Scientist: A phenylalanine near the target's C-terminus has several nanobody side chains gathered around it. The target is an HTH LytTR-type domain-containing protein from Kordia algicida.

Target sequence: MTLGFSTNKDNNQLKILAIPSTNKIDLIDVKSILYFEADGKYTNVHLIDRKILSSRNLGAYEDYLKNNPFLRIHNKYIVNVEMIKEIRLDTYICILKNDIELIISSRKMKVVKKFFKM

Starting nanobody: QVQLQESGGGSVQAGGSLRLSCVASGSTSIPDVMDWYRQAPGKQRELVAGINLLGITDYGDFVKGRFTISRDNAKNTVYLQMDSLKPEDTAVYYCAAAFFLSDAGDYEYWGHGTQVTVSS

Predicted structure:
């Protein structure tokens, strides 16, 4: 049995994310999240079938997601890398599996290229 | 403060194998990308292998299937298995780690290097 010293889907990744809002806390499977979008002091957490307006700002989620495959691609967006369908290098557009298009800032395009080994 | 420590370097005859390790300490997060670079005297530093958080890898063209990168995120460690070594693989090998999930900036850290010497 060949066990390459595995880096796959590791034990340090968060599986369930608590997303607080005014009157509730949603407990969400991290793998189901498409992206986070800044909304002033709040954050829209985008799932396939709905979005949740969180009482936390976008920066708060950076700490929670530090071991998960998410990237800050714009000052307004953190994207789930596993939900990306296409990256348009000519227009700096990240296209998600549900066809939503997000802008990658010029500064973050270098990060995206390094991450994907381009 | 993040620190990277390479180990596993040394001398080997051509055709032999070595396994390099790099341990990252001083961080509460695992790196988004971990890379191995090498630098021979009088040459520019060049990418040997890299691996991201998802296990996606790349290799320098000169590797030609002889090296394998892997990582153990529980130990914050990256490995480079080097097989079929040639004298031209003689170099100092450096580990680098990058962290990208930050609005303030992206961070990259480098180890001090470990010598690999391949004799004919």
């Amino acid at each position: 049995m060949t066990l390459g010293f595995s880096t796959n889907k590791d034990n340090n990744q968060l599986k369930i994310l608590a997303i607080p809002s005014t009157n509730k806390i949603d407990l969400i499977d991290v793998k189901s999240i498409l992206y986070f979008e800044a909304d002033g002091k709040y954050t829209n957490v985008h799932l396939i079938d709905r979005k949740i307006l969180s009482s936390r700002n976008l920066g708060a989620y950076e700490d929670y997601l530090k071991n998960n495959p998410f990237l800050r691609i714009h000052n307004k967006y953190i994207v789930n890398v596993e939900m990306i369908k296409e990256i348009r290098l000519d227009t700096y557009i990240c296209i998600l599996k549900n066809d939503i298009e997000l802008i990658i800032s010029s500064r973050k395009m270098k990060v995206v290229k390094k991450f994907f080994k381009m | 403060q993040v620190q990277l420590q390479e180990s596993g370097g040394g001398s080997v005859q051509a055709g032999g194998s070595l396994r390099l390790s790099c341990v990252a300490s001083g961080s509460t997060s695992i790196p988004d990308v971990m890379d191995w670079y090498r630098q021979a005297p009088g040459k520019q530093r060049e990418l040997v292998a890299g691996i991201n958080l998802l296990g996606i890898t790349d290799y320098g063209d000169f590797v030609k299937g002889r090296f394998t990168i892997s990582r153990d995120n529980a130990k914050n460690t990256v490995y480079l298995q080097m097989d079929s070594l040639k004298p031209e693989d003689t170099a100092v090998y450096y580990c680098a780690a990058a962290f990208f999930l930050s609005d303030a900036g992206d961070y990259e850290y480098w180890g001090h290097g470990t010598q690999v010497t391949v004799s004919s």

How should I read the comparisons?

Colleague: All structures and outcomes here come from prediction, with no affinity measured. Each mutant is compared with the parent sequence, the best design so far. Numbering is sequential along each chain rather than by an antibody scheme, and every change is in the binder. That phenylalanine is the target's Phe115.

Scientist: Take Asn52→Gly in CDR2. The asparagine rests against Phe115 and hydrogen-bonds to its backbone.

Colleague: Predicted binding is much weaker, with no reliable pose. Glycine probably leaves a gap beside the ring and loosens the loop.

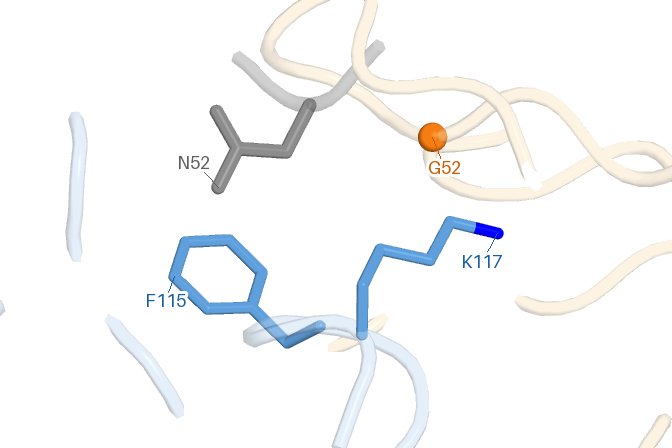
Asn52→Gly near target Phe115 and Lys117, with the old side chain gray, the new one orange and target residues blue. In every panel, a dashed line is a polar contact in that particular model; the text follows the consensus of the predictions, so the two can differ.

Scientist: What about Asp35→Tyr with Asp103→Trp? In CDR1, Asp35 forms salt bridges with target Lys114 and Lys117. In CDR3, Asp103 pairs with target Arg72, and its backbone bonds to Glu62 and Arg107.

Colleague: That mutant comes out behind in the prediction, and its placement is uncertain. Both changes put bulky rings where acids meet positive charges, so either could be responsible.

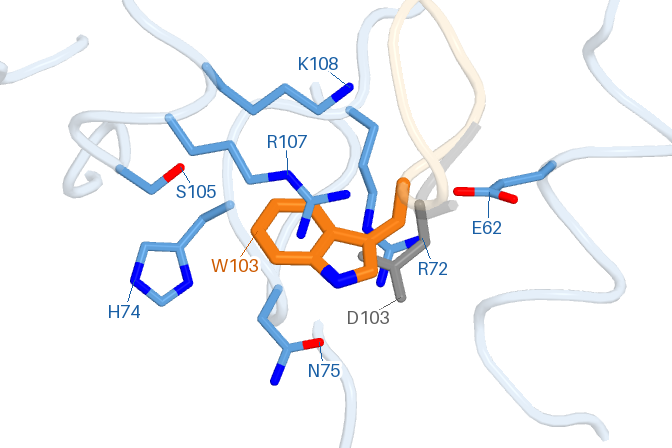
Asp103→Trp with target Glu62, Arg72, Arg107 and Lys108.

Scientist: And Gly50→Asn? This CDR2 glycine only grazes target Lys117.

Colleague: It is computed to be strongly unfavorable. No dependable pose emerges, but there may be little room for a side chain here.

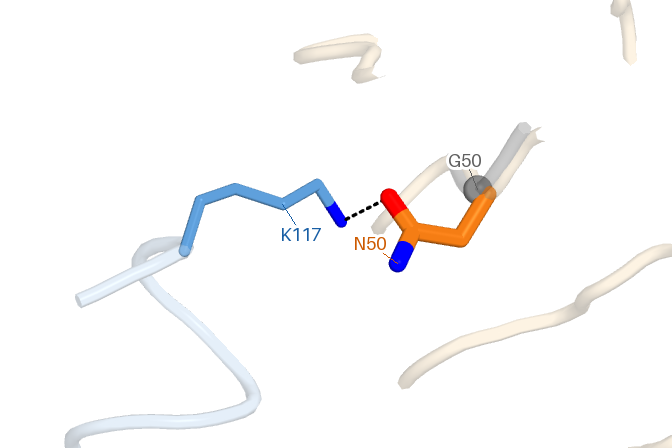
Gly50→Asn beside target Lys117.

Scientist: Ala98 in CDR3 makes no consistent contact with the target. What does Ala98→Glu do?

Colleague: The mutant is expected to be a far weaker binder, without a settled position on the target. Contacts don't explain it; a longer, charged side chain might disturb the base of the loop.

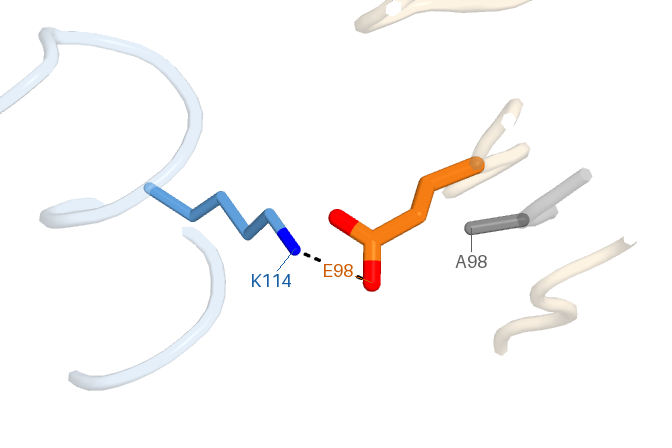
Ala98→Glu with target Lys114.

Scientist: How about Asp32→His in CDR1, where the aspartate lies against target Phe115?

Colleague: It comes out ahead in the prediction and becomes the parent sequence. His32 keeps that contact and adds a hydrogen bond to the backbone of target Phe70. Binder Val33 also gains target Lys114, while binder Leu101 loses Ile78. A ring that can hydrogen-bond plausibly suits this aromatic neighborhood better than a carboxylate.

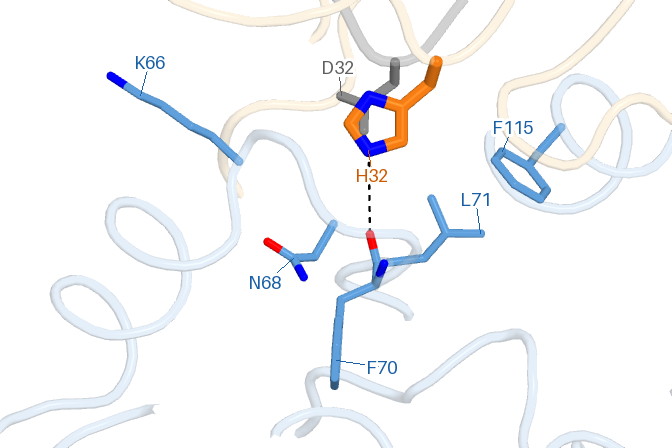
Asp32→His with target Phe70, Leu71 and Phe115.

Scientist: Suppose we combine Gly50→Arg and Asn52→Thr, at the positions brushing target Lys117 and bonding to Phe115.

Colleague: Predicted binding drops sharply, and no convincing pose forms. Arginine brings bulk and positive charge near a lysine, while threonine branches where asparagine doesn't. Their effects can't be separated.

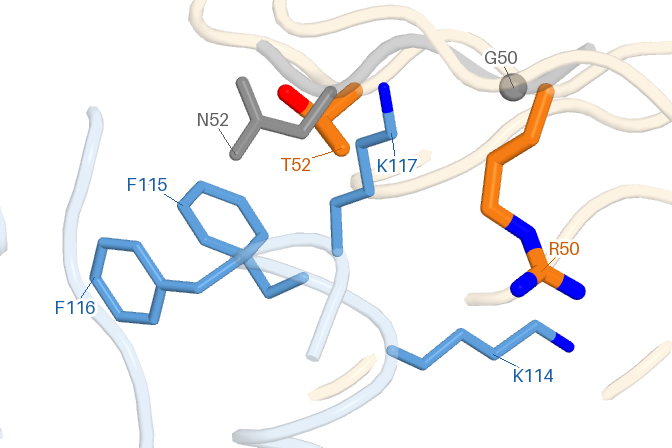
Asn52→Thr and Gly50→Arg near target Lys114, Phe115 and Lys117.

Scientist: Now Ala98→Gly with Asp103→Asn. Ala98 has no regular partner. Asp103 currently has a salt bridge to target Arg107, backbone bonds to Glu62 and Arg107, and contacts with Arg72, Asn75 and Lys108.

Colleague: The pair is computed to be favorable, and both changes carry forward. Gly98 still has no steady contact. Asn103 hydrogen-bonds to Arg107 and keeps Arg72 and Asn75. Binder Phe100 gives up Phe115 but gains a backbone-to-backbone bond with Arg72, and Leu101 picks up target Phe70 and Ile78. CDR3 seems to seat better, though neither change can take sole credit.

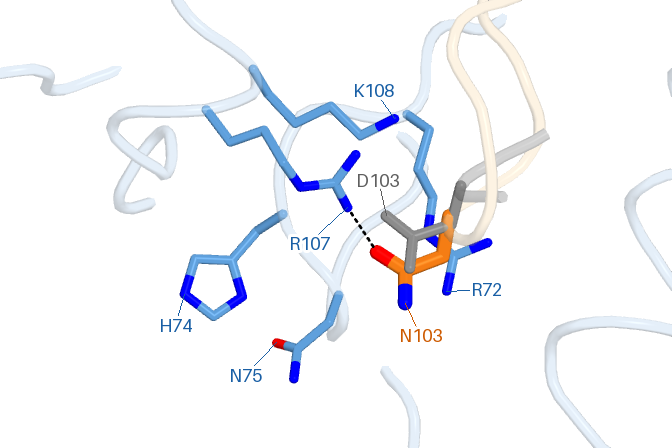
Asp103→Asn with target Arg72, Asn75 and Arg107.

Scientist: What of Asp35→Trp plus Asp58→Leu? Asp35 pairs with target Lys114 and Lys117, and Asp58 in CDR2 leans on Lys117.

Colleague: Predicted binding is weaker. Trp35 just skims target Met118, and Leu58 rests on that methionine. Both salt bridges go, along with a hydrogen bond from binder Tyr37 to Lys114. Greasy side chains probably serve these lysines poorly.

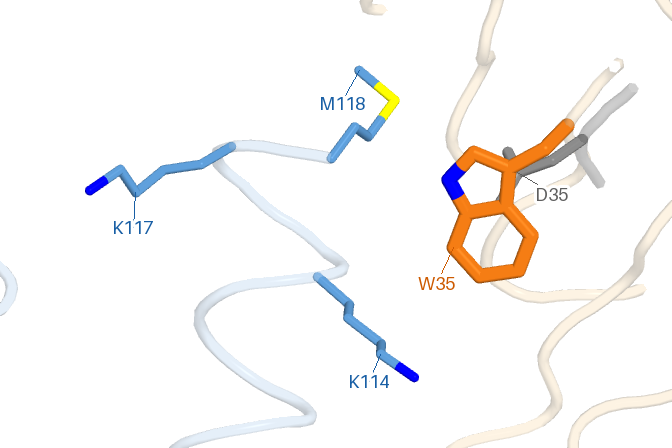
Asp35→Trp near target Lys114, Lys117 and Met118.

Scientist: Consider Leu54→Phe with Asn103→Ser. Leu54 in CDR2 touches target Val81, Glu82 and Phe115; Asn103 bonds to Arg107 and touches Arg72 and Asn75.

Colleague: This falls far behind in the prediction, leaving no trustworthy pose. The ring may be too large for the leucine's space, or serine too short to reach Arg107.

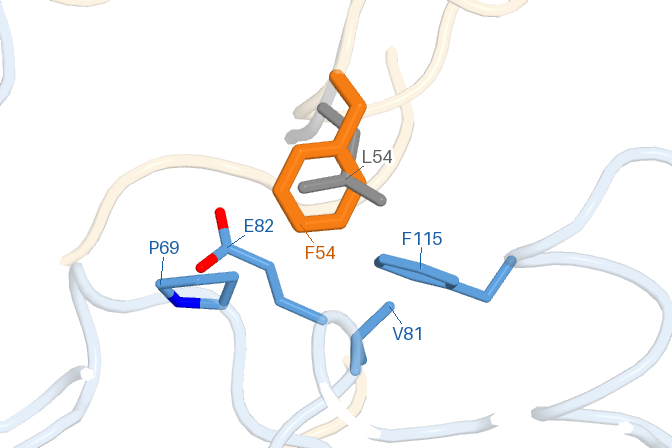
Leu54→Phe with target Pro69, Val81, Glu82 and Phe115.

Scientist: In CDR1, Ile30 sits against target Asn67 and bonds to it through its backbone. What happens with Ile30→Thr?

Colleague: We get what is expected to be a stronger binder, and a new parent sequence. Thr30 keeps that bond, adds a side-chain bond to Asn67 and pairs backbones with target Lys66. Threonine retains isoleucine's branching but offers a hydroxyl, which likely suits this polar loop.

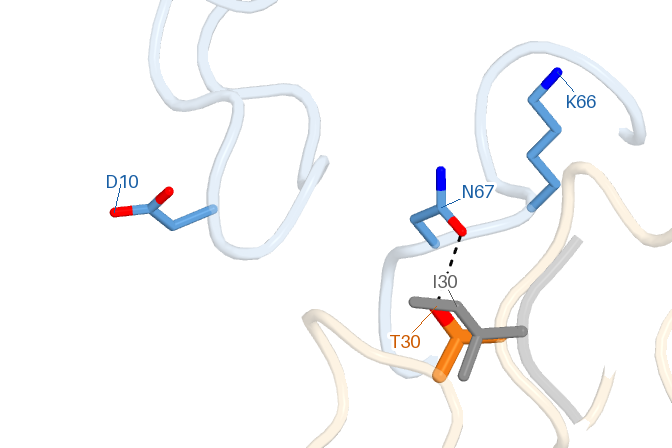
Ile30→Thr beside target Lys66 and Asn67.

Scientist: And Asp58→Tyr with Ser102→Asn? Asp58 now has a salt bridge with target Lys117, while the backbone of Ser102 in CDR3 bonds to target Lys108.

Colleague: Together they are computed to be very unfavorable. Tyr58 trades the salt bridge for packing on target Met1 and Lys117, Asn102 keeps the backbone bond, and binder Leu53 slips off Phe115. These shifts don't clearly account for so large a loss.

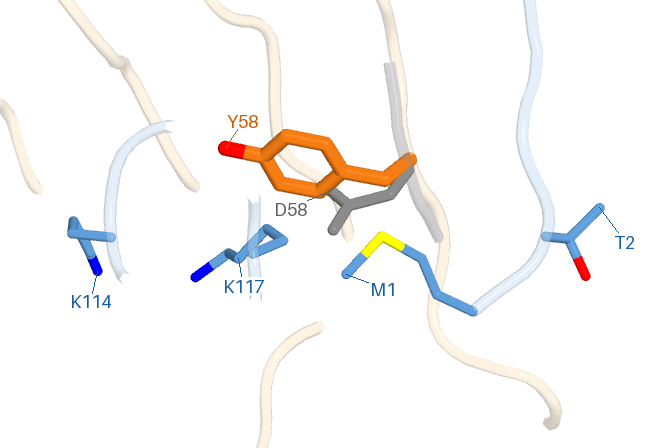
Asp58→Tyr near target Met1 and Lys117, with the old binder overlaid on the new pose.

Scientist: What about Leu53→Ile alone? That CDR2 leucine contacts target Pro69 and Phe115.

Colleague: Predicted binding is essentially unchanged, so the parent sequence stays. Ile53 touches the same pair, suggesting either hydrophobic shape fits. Elsewhere, binder Asn103 swaps its bonds to Arg107 for one to Arg72, and Ser102 loses its bond to Lys108.

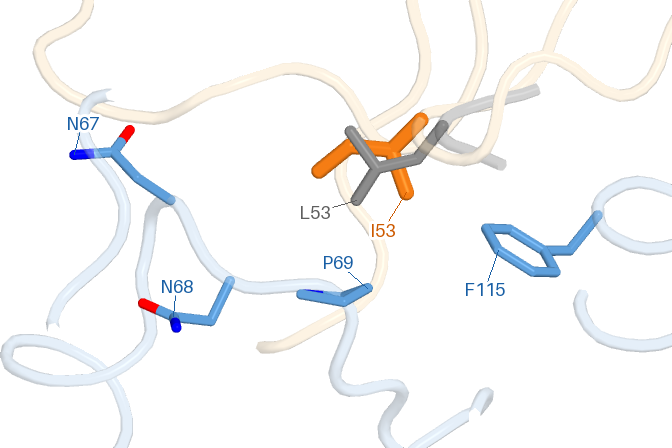
Leu53→Ile with target Pro69 and Phe115.

Scientist: Take Asn52→Val and Ser102→Tyr, replacing residues that hydrogen-bond with target Phe115 and Lys108, respectively.

Colleague: The mutant is expected to bind much more weakly and has no well-defined pose. Valine may fit badly against Phe115, or tyrosine may crowd the target helix carrying Lys108.

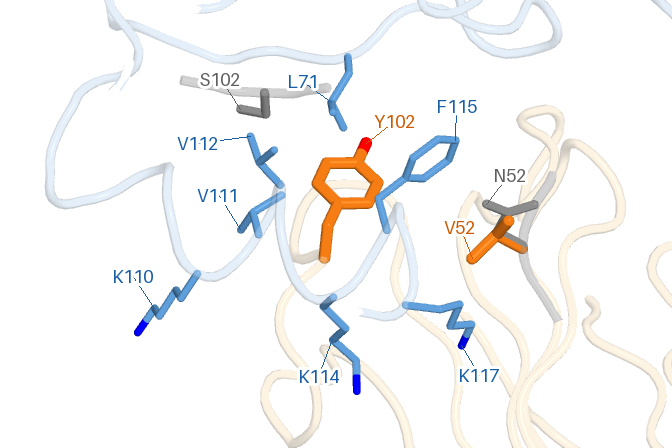
Ser102→Tyr and Asn52→Val near target Val111, Lys114 and Phe115, with the mutant overlaid on the earlier design's pose.

Scientist: How does Leu53→Ile fare alongside Asn103→Asp? The leucine touches target Pro69 and Phe115; the asparagine meets Arg72, Asn75 and Arg107.

Colleague: It comes out level in the prediction, and neither change is kept. Ile53 holds the same contacts, and Asp103 forms a salt bridge with Arg107. Amide and acid seem about equally acceptable here, which hints that Gly98 mattered in the earlier gain.

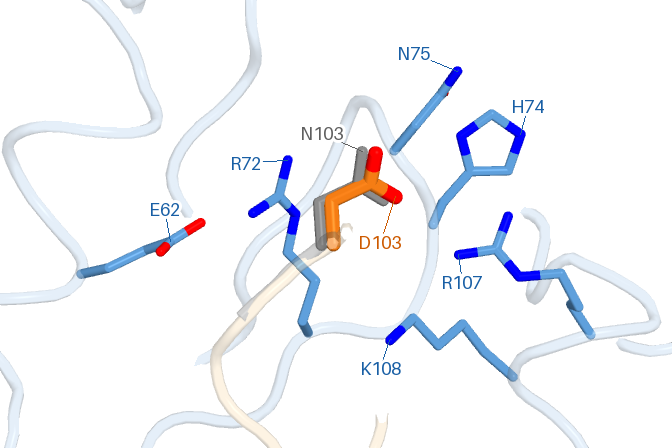
Asn103→Asp with target Arg72, Asn75 and Arg107.

Scientist: Then Ile51→Glu with Leu101→Ile? Ile51 in CDR2 hardly reaches target Lys117. Leu101 in CDR3 nestles among target Glu62, Leu65, Phe70, Leu71 and Ile78.

Colleague: That is computed to be unfavorable. Glu51 gains nothing, Ile101 loses Phe70 and Leu71, and the pose shifts, breaking binder Thr30's backbone bond to Lys66 and the links from Asp35 and Tyr37 to Lys114. Isoleucine may fill the pocket less well, though the new charge could also unsettle CDR2.

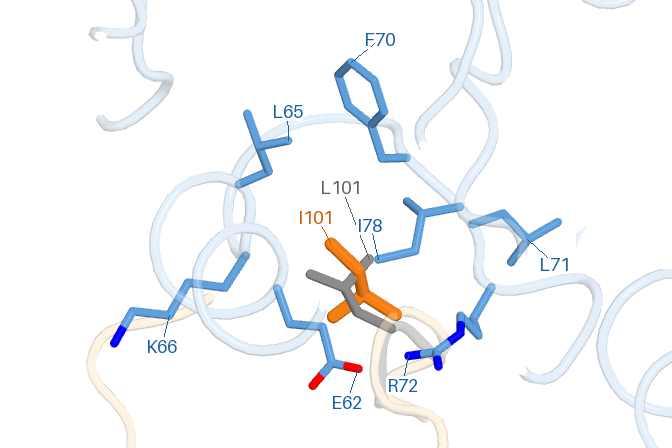
Leu101→Ile among target Glu62, Leu65, Phe70, Leu71 and Ile78.

Scientist: What if Leu53→Ile accompanies Asp58→Tyr? Leu53 lies on target Pro69 and Phe115, and Asp58 pairs with Lys117.

Colleague: Predicted binding is stronger, and both changes enter the parent sequence. Ile53 keeps its partners, while Tyr58 spreads across target Met1, Leu3, Phe116 and Lys117. Binder Asn52 loses its hydrogen bond, and Asp35 and Tyr37 release Lys114, which binder Glu108 now touches. Since Ile53 alone is neutral, the tyrosine's broad packing probably drives the gain. That also casts suspicion on Asn102 in the earlier Tyr58 mutant.

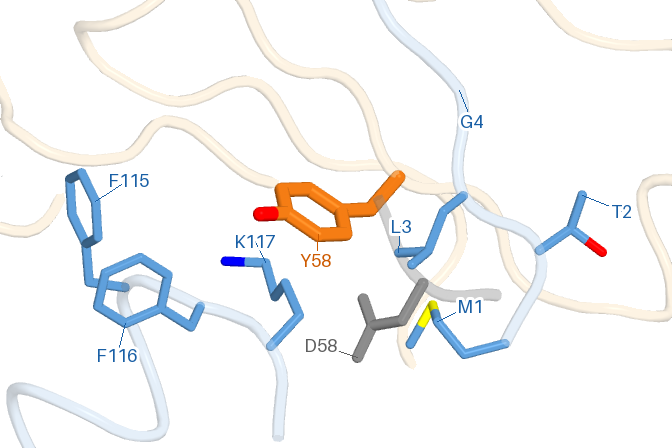
Asp58→Tyr with target Met1, Leu3, Phe116 and Lys117.

Scientist: How about Ser102→Thr with Asn103→Asp? Ser102's backbone bonds to target Lys108; Asn103 bonds to Arg107 and touches Arg72 and Asn75.

Colleague: The prediction puts it well behind. Thr102 retains the backbone bond, while Asp103 forms salt bridges with Arg107 and Lys108 but leaves Arg72 and Asn75. Aspartate is tolerated in an earlier background, so threonine's extra methyl is the likelier problem.

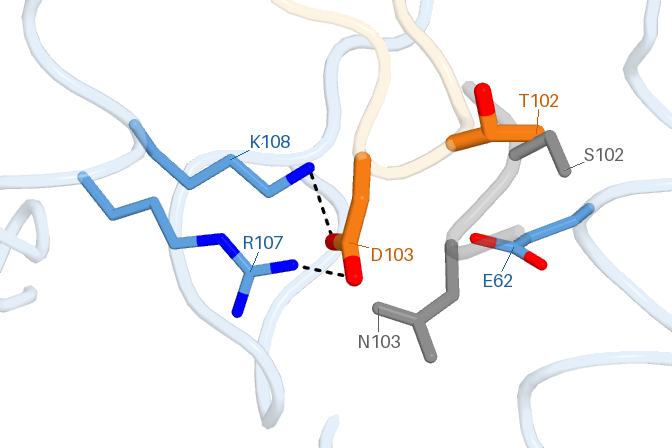
Asn103→Asp and Ser102→Thr near target Glu62, Arg107 and Lys108, with the old binder overlaid on the new pose.

Scientist: And Asn52→Leu with Leu101→Tyr? Asn52 now simply rests on target Phe115, and Leu101 contacts Glu62, Leu65, Phe70 and Ile78.

Colleague: A much weaker binder is expected, with no credible pose. Tyrosine may overfill the pocket. Every replacement of Asn52 also fares badly in the predictions, perhaps because its small, polar shape supports CDR2, though only glycine is tested alone.

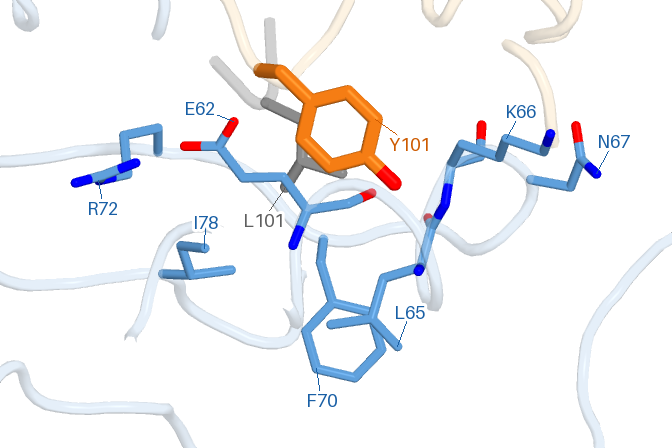
Leu101→Tyr near target Glu62, Leu65, Phe70 and Ile78, with the mutant overlaid on the earlier design's pose.

Scientist: Binder Glu108 in CDR3 rests against target Lys114 and forms a salt bridge with it. What does Glu108→Pro do?

Colleague: It is computed to be highly unfavorable. Pro108 scarcely reaches the lysine, and binder Thr28 loses its hydrogen bond to target Lys66. The missing charge pair and proline's rigid backbone may both contribute.

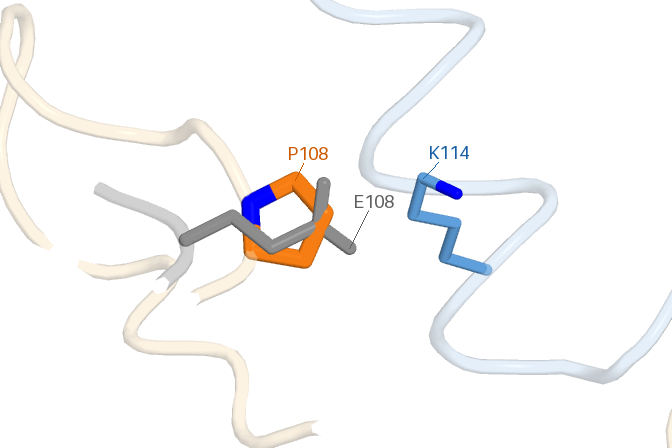
Glu108→Pro beside target Lys114.

Scientist: Which design is best overall?

Colleague: The one carrying Ile30→Thr, Asp32→His, Leu53→Ile, Asp58→Tyr, Ala98→Gly and Asp103→Asn. Its predicted binding is far stronger than the starting nanobody's, and its interface is modelled with confidence.

Final sequence: QVQLQESGGGSVQAGGSLRLSCVASGSTSTPHVMDWYRQAPGKQRELVAGINILGITYYGDFVKGRFTISRDNAKNTVYLQMDSLKPEDTAVYYCAAGFFLSNAGDYEYWGHGTQVTVSS

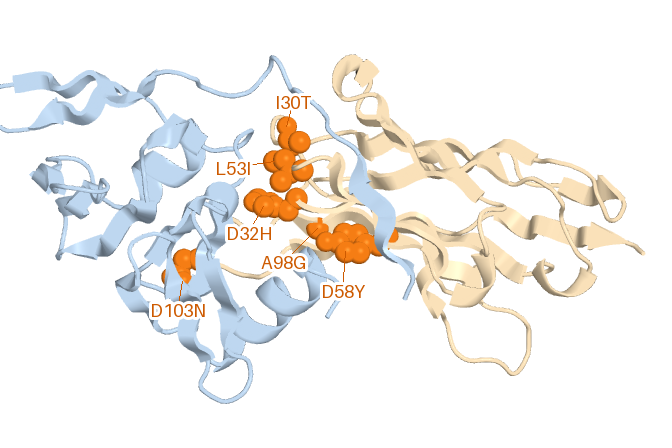
The final complex, with the target pale blue, the binder pale orange and side chains that differ from the start as orange spheres.

Scientist: So what does this target want from a binder?

Colleague: The predictions favor close packing around target Phe115, here from binder His32, Val33, Asn52, Ile53 and Phe100, and a leucine at binder position 101 against target Leu65, Phe70 and Ile78. They favor tyrosine at 58, covering the patch where the target's two ends meet, with binder Thr57 and Tyr59 pairing backbones with target Gly4 and Thr2.

Around that core, they favor polar partners: Thr30 for target Lys66 and Asn67, His32 for the Phe70 backbone, asparagine or possibly aspartate at 103 for Arg107, and the acids Asp35 and Glu108 for Lys117 and Lys114.

They argue for keeping binder positions 50, 98 and 102 small, and against replacing Asn52 or putting proline at 108. Large rings at 35, 54, 101 or 103 also look risky, although that evidence comes only from paired changes.